# A helical minibinder against a DUF1697 domain protein

The target, a DUF1697 domain-containing protein from Colwelliaceae: MSIYISLLRGINVSGQKKVNMKELQSLYETLGLKQVSTYIQSGNVIFSCTDKSSVELSALIEAAISKYFGFDVPVLVLSETALNKALKQLPFDNISVTEQGSQVIFSFLSGVVNTKDMVLLDSYLTAGEELESSVDSNDSSNAQVIYLHCPNGYGKTKLSNTFLEKKLDVTATSRNLKTVVKLCKLAKECHS

The starting binder, 63 residues long: MVDYNKLTPIEKEVYVKVLEIYEIQGYGKYSKAAVKKTIREVFLELKGEAGAKAVDAVFEAMQ

Predicted starting complex, target first:
Amino acid sequence: MSIYISLLRGINVSGQKKVNMKELQSLYETLGLKQVSTYIQSGNVIFSCTDKSSVELSALIEAAISKYFGFDVPVLVLSETALNKALKQLPFDNISVTEQGSQVIFSFLSGVVNTKDMVLLDSYLTAGEELESSVDSNDSSNAQVIYLHCPNGYGKTKLSNTFLEKKLDVTATSRNLKTVVKLCKLAKECHS
Amino acid sequence: MVDYNKLTPIEKEVYVKVLEIYEIQGYGKYSKAAVKKTIREVFLELKGEAGAKAVDAVFEAMQ
């Protein structure tokens, strides 16, 4: 039994792609997923599963959402281990989760990005912003997470999720540090 | 209600940024006017006057 977190993209915003969280939980349970819980309207869902990979789960959940809700929602599935590793490797020091957590953005990649390509983003940093990539233990030239510290807020950054996707030719799903910390805690609670 | 398929390519980029602000930062943290002003400055820097006009058009469509 392994713990996973799925991150839905583009739901419940601006009156579009409305997804009721209780219905979403029931849909996951219908798929045979266990210990299902949701966190906030952006569609962060924790669950346990056996016998399926993150890629298989992503495809399974996307298909079920399309059939049930009638619109397409990209779904990224992370293992608890991958999420904990992303949090542990946060490269910014002296961040208060409570006061500054909304200024730190994790962009989880559906594929990998060559870390040397991060230089393409340097000219888009504004004063006070920091941008780093994760390091793959098997190949230090590959990244699976991009970290952004935007002390003036996400609205002022040029380095938004879709901008990163376009510049790096990659698919990504982004959440702030407060959400990531909460999801790690909720996933840990599934073991008790 | 915004019809995404009728947006220009620049307007689509603006609209997605607005949705990302709500998804990542949370609904209601910033006023709609403050969000518009902020991203208008960003798109002016990125795309010039065409970017700023695209922000105006998207926010008008969202009303």

The binder's first helix lay across the target's Arg9–Val13 loop, the region from Tyr154 to Thr162, and the Ser174–Asn176 strand. Its second helix met the target around Lys156 and Lys158. All structures and outcomes here were computed, and none came from an assay. Each mutant was built from, and compared with, the reference, meaning the best design up to that point.

## The end of the first helix

The first mutant changed Ile24 to Trp. The isoleucine had packed against target Tyr154, Ser174 and Asn176, with a backbone hydrogen bond to Asn176. This mutation yielded a looser predicted binder. Tryptophan kept the bond and reached target Ile105 but no longer packed on Asn176, so its ring was probably too bulky.

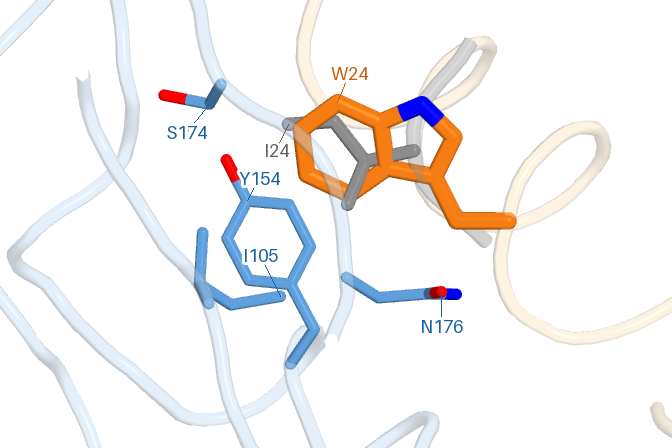
Ile24 to Trp, with the old side chain in gray, the new one in orange, and target Ile105, Tyr154, Ser174 and Asn176 in blue. In every panel, a dashed line is a polar contact in that particular model; the text counts only contacts that most of the models share.

Next came Glu13 to Gly, Gln25 to Ser and Tyr30 to Asp together. Glu13 had formed a salt bridge with target Lys166, Gln25 had hydrogen-bonded to the backbone of target Ser102, and Tyr30 had no steady partner. The mutant was modelled as looser than the reference. Both polar links disappeared and Asp30 found no lasting contact, but blame could not be assigned to one mutation.

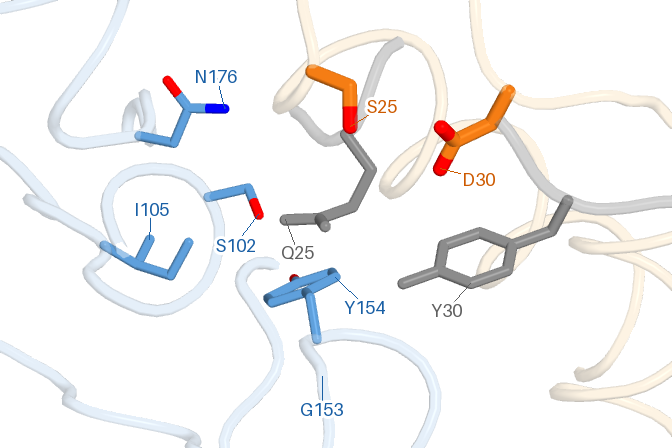
Gln25 to Ser and Tyr30 to Asp, with target Ser102, Ile105, Tyr154 and Asn176.

Gln25 to Ser was then tested alone, again replacing the partner of target Ser102. For predicted binding, it was detrimental. Serine only grazed target Tyr154 and was presumably too short to reach Ser102.

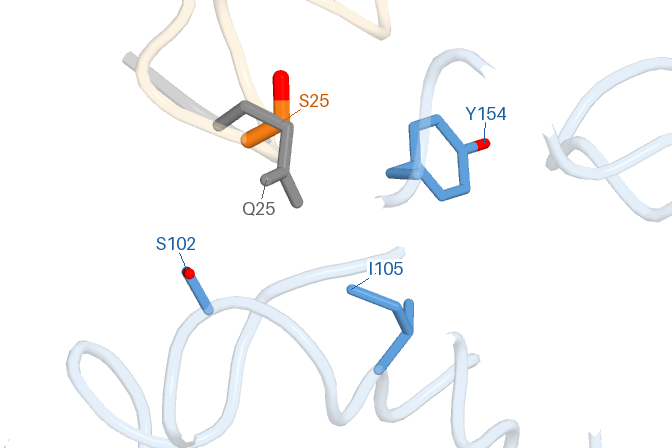
Gln25 to Ser, with target Ser102, Ile105 and Tyr154.

Another mutant combined Met1 to His, Val2 to Leu and Ile24 to Tyr. Met1 had brushed target Gln16, Val2's backbone had bonded to it, and Ile24 lay against target Tyr154 and the strand. The combination weakened computed binding. The N-terminal contacts vanished, and although Tyr24 bonded to the backbone of target Ser174, binder Glu20 lost its bond to target Asn161. Crowding at position 24 was plausible but not isolated.

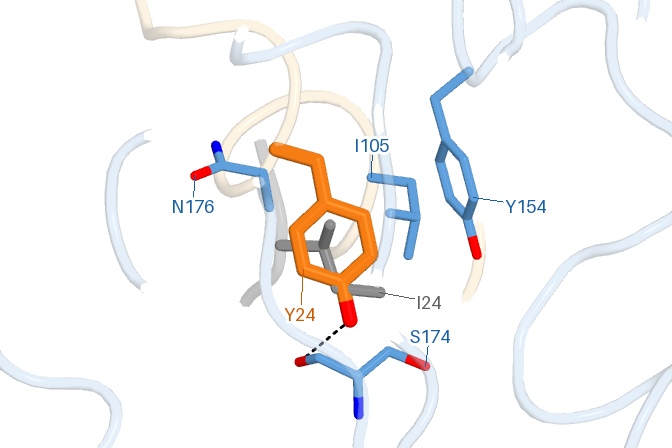
Ile24 to Tyr, with target Ile105, Tyr154, Ser174 and Asn176.

Ile24 to Glu put a charge where hydrocarbon had met target Tyr154. It yielded a far looser predicted binder, with no reliable placement on the target. Burying a carboxylate without a partner probably cost too much.

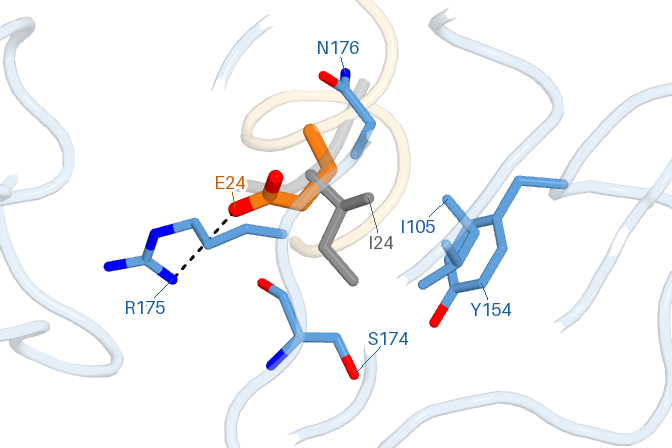
Ile24 to Glu, with target Ile105, Tyr154, Ser174, Arg175 and Asn176.

## The charged residues of the binding face

Glu13 to Leu, Glu20 to Trp and Glu45 to Ser were made together. Glu13 and Glu45 had paired with target Lys166 and Lys158, while Glu20 had hydrogen-bonded to target Tyr154, Thr162 and the Asn161–Thr162 backbone. The mutant was predicted to be much looser than the reference. No trustworthy complex emerged, and any of the lost carboxylates could have mattered.

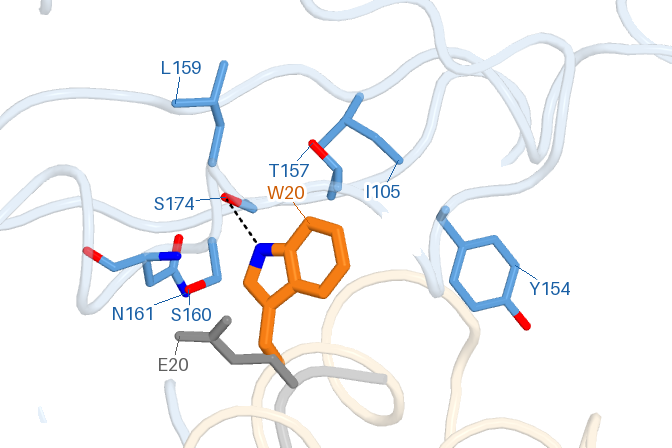
Glu20 to Trp, with target Tyr154, Thr157, Ser160, Asn161 and Ser174.

Lys17 to Gln replaced a side chain bonded to the backbone of target Tyr154 and Thr157. For modelled binding, it was about neutral, and Lys17 stayed. The binder docked differently, with Gln17 against target Ile40 and Gln41, so the tie did not show that glutamine could do lysine's job.

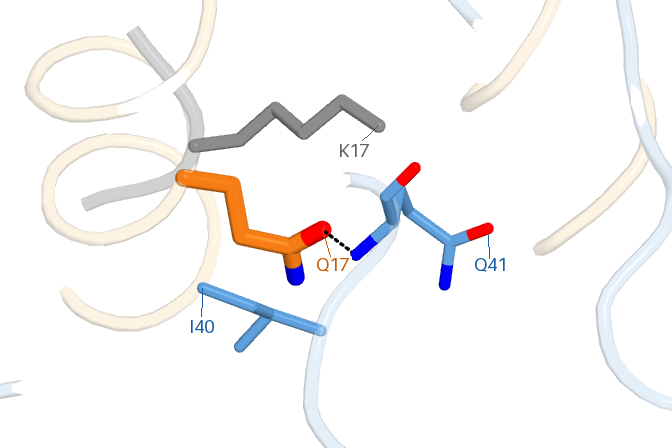
Lys17 to Gln, with the old binder laid onto the new pose, beside target Ile40 and Gln41.

Glu23 to Ile removed a residue that had packed on target Arg9, formed a salt bridge with Arg175 and bonded to the Gly10 backbone. It made predicted binding far weaker. The complex could not be placed with confidence, probably because isoleucine offered these polar groups neither charge nor hydrogen bonds.

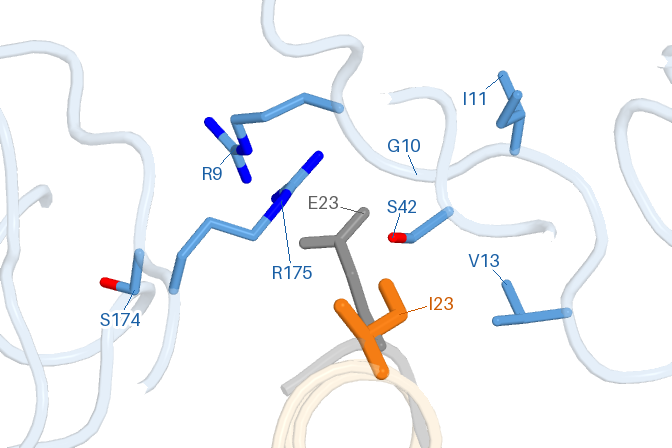
Glu23 to Ile, with target Arg9, Gly10, Val13 and Arg175.

Glu20 to Lys reversed the charge facing target Asn161 and Thr162. It yielded a much looser computed binder, without a dependable pose. Those target residues begin a helix, where exposed backbone NH groups favor an acceptor, and lysine's donor tip likely could not serve.

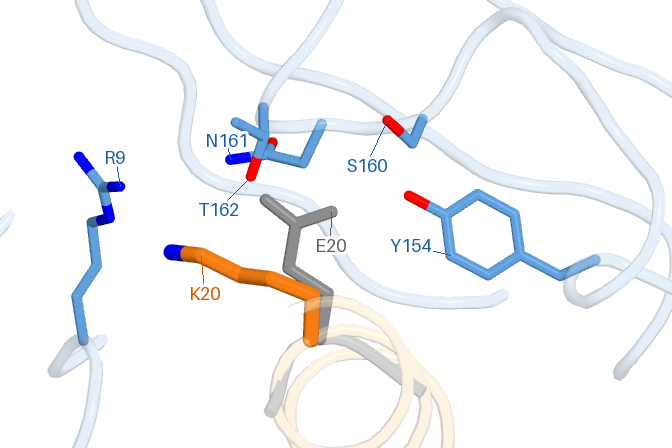
Glu20 to Lys, with target Tyr154, Ser160, Asn161 and Thr162.

## The margins and middle of the first helix

Tyr22 to Lys replaced a ring resting on target Val13. The mutant was predicted to bind about as tightly as the reference and was not kept. Lysine still packed on Val13 and added a hydrogen bond to target Ser14, suggesting that its long chain could substitute for the ring.

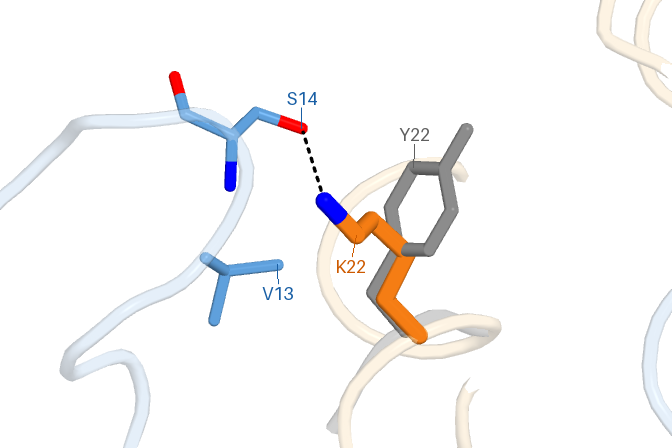
Tyr22 to Lys, with target Val13 and Ser14.

Glu11 to Gln altered a binder residue with no steady target contact. For predicted binding, it was beneficial, and this mutant became the reference. Gln11 had no partner either, but the binder shifted: Lys17 bonded to the backbone of target Gly155, and Ile24 reached target Ile105. The contacts did not reveal why removing this charge had that effect.

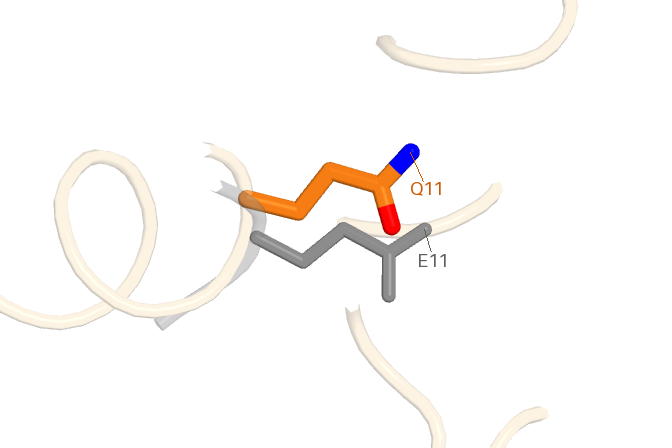
Glu11 to Gln, with the old binder laid onto the new pose and no target residue near enough to draw.

Glu23 to Trp replaced a carboxylate that now paired with both target Arg9 and Arg175. It made modelled binding far weaker. The pose moved, and tryptophan packed only on target Ser174. As with isoleucine, packing apparently could not replace the salt bridges and the bond to target Gly10.

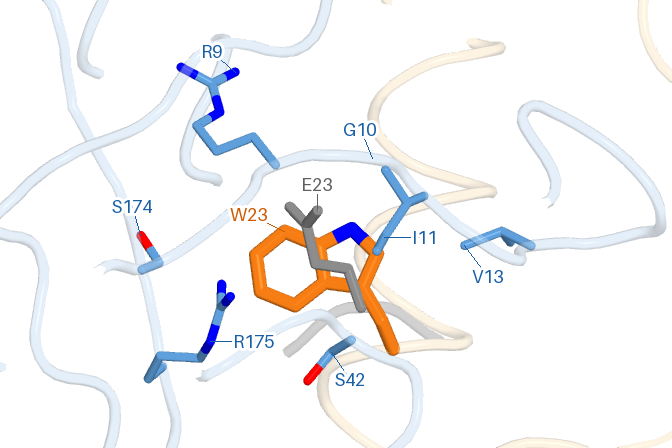
Glu23 to Trp, with target Arg9, Gly10, Ser174 and Arg175.

## The Tyr154 region and the binder's connecting loop

Lys17 to Arg, Lys29 to Asn and Gly51 to Ser came together. Lys17 had bonded to the backbone of target Gly155 and Thr157, while the other two lacked steady contacts. The set yielded a looser predicted binder. Arg17 bonded to the backbone of target Tyr154 and Thr157, binder Glu20 lost Tyr154, and Asn29 and Ser51 found no partners. No single cause could be identified.

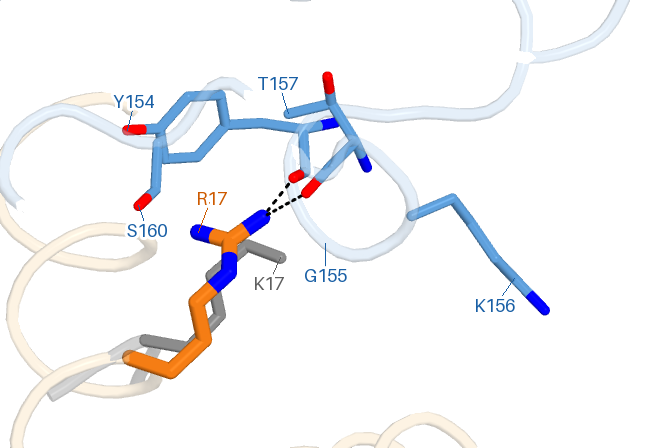
Lys17 to Arg, with target Tyr154, Gly155, Lys156, Thr157 and Ser160.

Lys17 to Arg was also combined with Ile24 to Val and Gly28 to Glu. Lys17 had lain along target Tyr154 and Gly155, Ile24 had packed between target Ile105, Tyr154 and the strand, and Gly28 had no steady contact. The mutant was computed to be tighter than the reference, and all three mutations were carried forward.

Arg17 bonded to both the side chain and backbone of target Tyr154, Val24 kept most of isoleucine's packing, and Glu28 reached target Ile40. Binder Glu20 again lost Tyr154, so that loss alone was unlikely to explain the previous result. The gain could be credited only to the set.

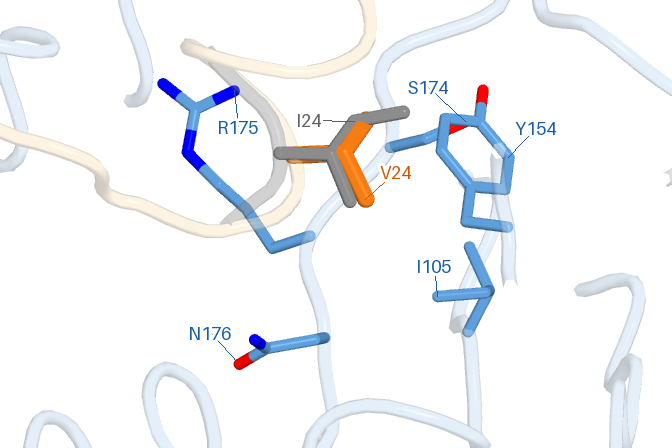
Ile24 to Val, with target Ile105, Tyr154, Ser174, Arg175 and Asn176.

Lys29 to Asn was then tried alone, at a binder loop position without a steady partner. For predicted binding, it was beneficial, and it joined the reference. Asn29 made no lasting contact, though binder Glu20 gained packing on target Thr162. An indirect effect through the loop was possible, but the contacts left the reason unclear.

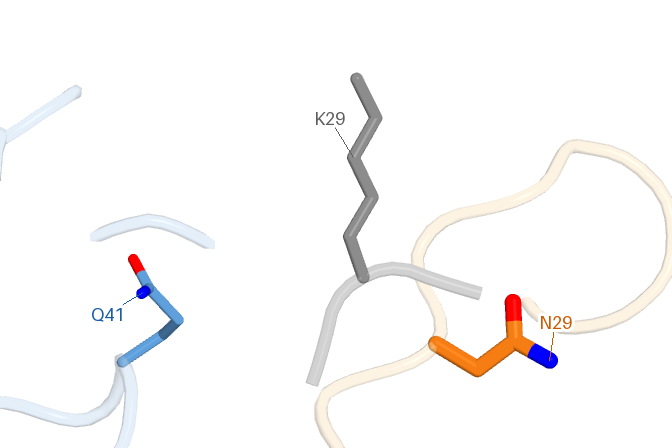
Lys29 to Asn, with target Gln41.

Gln25 to Tyr replaced an amide now bonded to target Asn176 and the Ser102 backbone. It made computed binding much weaker. Tyrosine bonded to the backbone of target Tyr154 instead, the binder shifted, and its Val24 lost target Ile105. Together with the serine result, this suggested a need for glutamine's particular reach and bonding pattern.

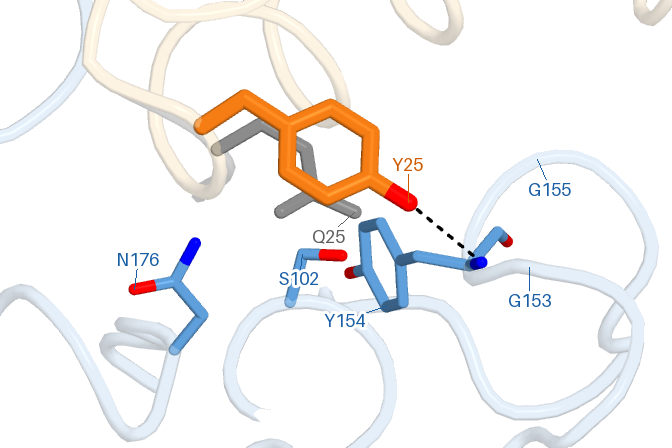
Gln25 to Tyr, with target Ser102, Tyr154, Gly155 and Asn176.

## The interface as a whole

The best design carried Glu11 to Gln, Lys17 to Arg, Ile24 to Val, Gly28 to Glu and Lys29 to Asn. It was predicted to bind far better than the start, with a confidently modelled interface.

Its sequence: MVDYNKLTPIQKEVYVRVLEIYEVQGYENYSKAAVKKTIREVFLELKGEAGAKAVDAVFEAMQ

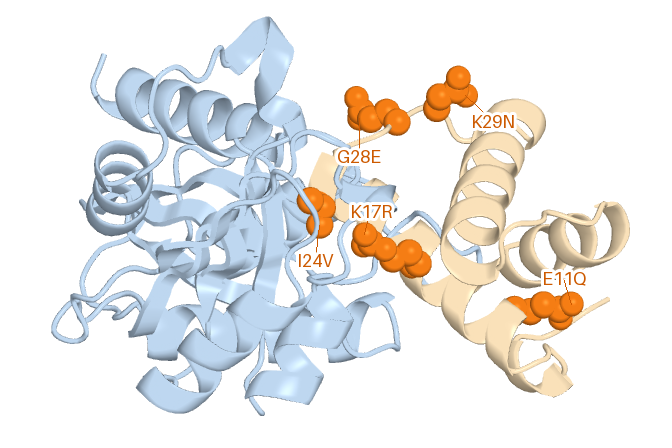
The final complex, with the target in pale blue, the binder in pale orange and the changed side chains as orange spheres.

The predictions favored an interface carried by the binder's first helix. They called for glutamate at position 20, facing target Asn161 and Thr162, and at 23, facing target Arg9, Gly10 and Arg175. Position 24 suited a compact hydrophobic residue, isoleucine or valine, against target Ile105 and Tyr154. Position 25 suited glutamine, reaching target Ser102 and Asn176.

Lysine or arginine at binder position 17 bonded to the target backbone around Tyr154 and Thr157, while position 22 accepted tyrosine or lysine over target Val13. Outside the contacts, the predictions preferred neutral amides at 11 and 29. They disfavored a positive charge at 20, hydrophobic replacements at 23, a large ring or an acid at 24, and either a short or an aromatic side chain at 25.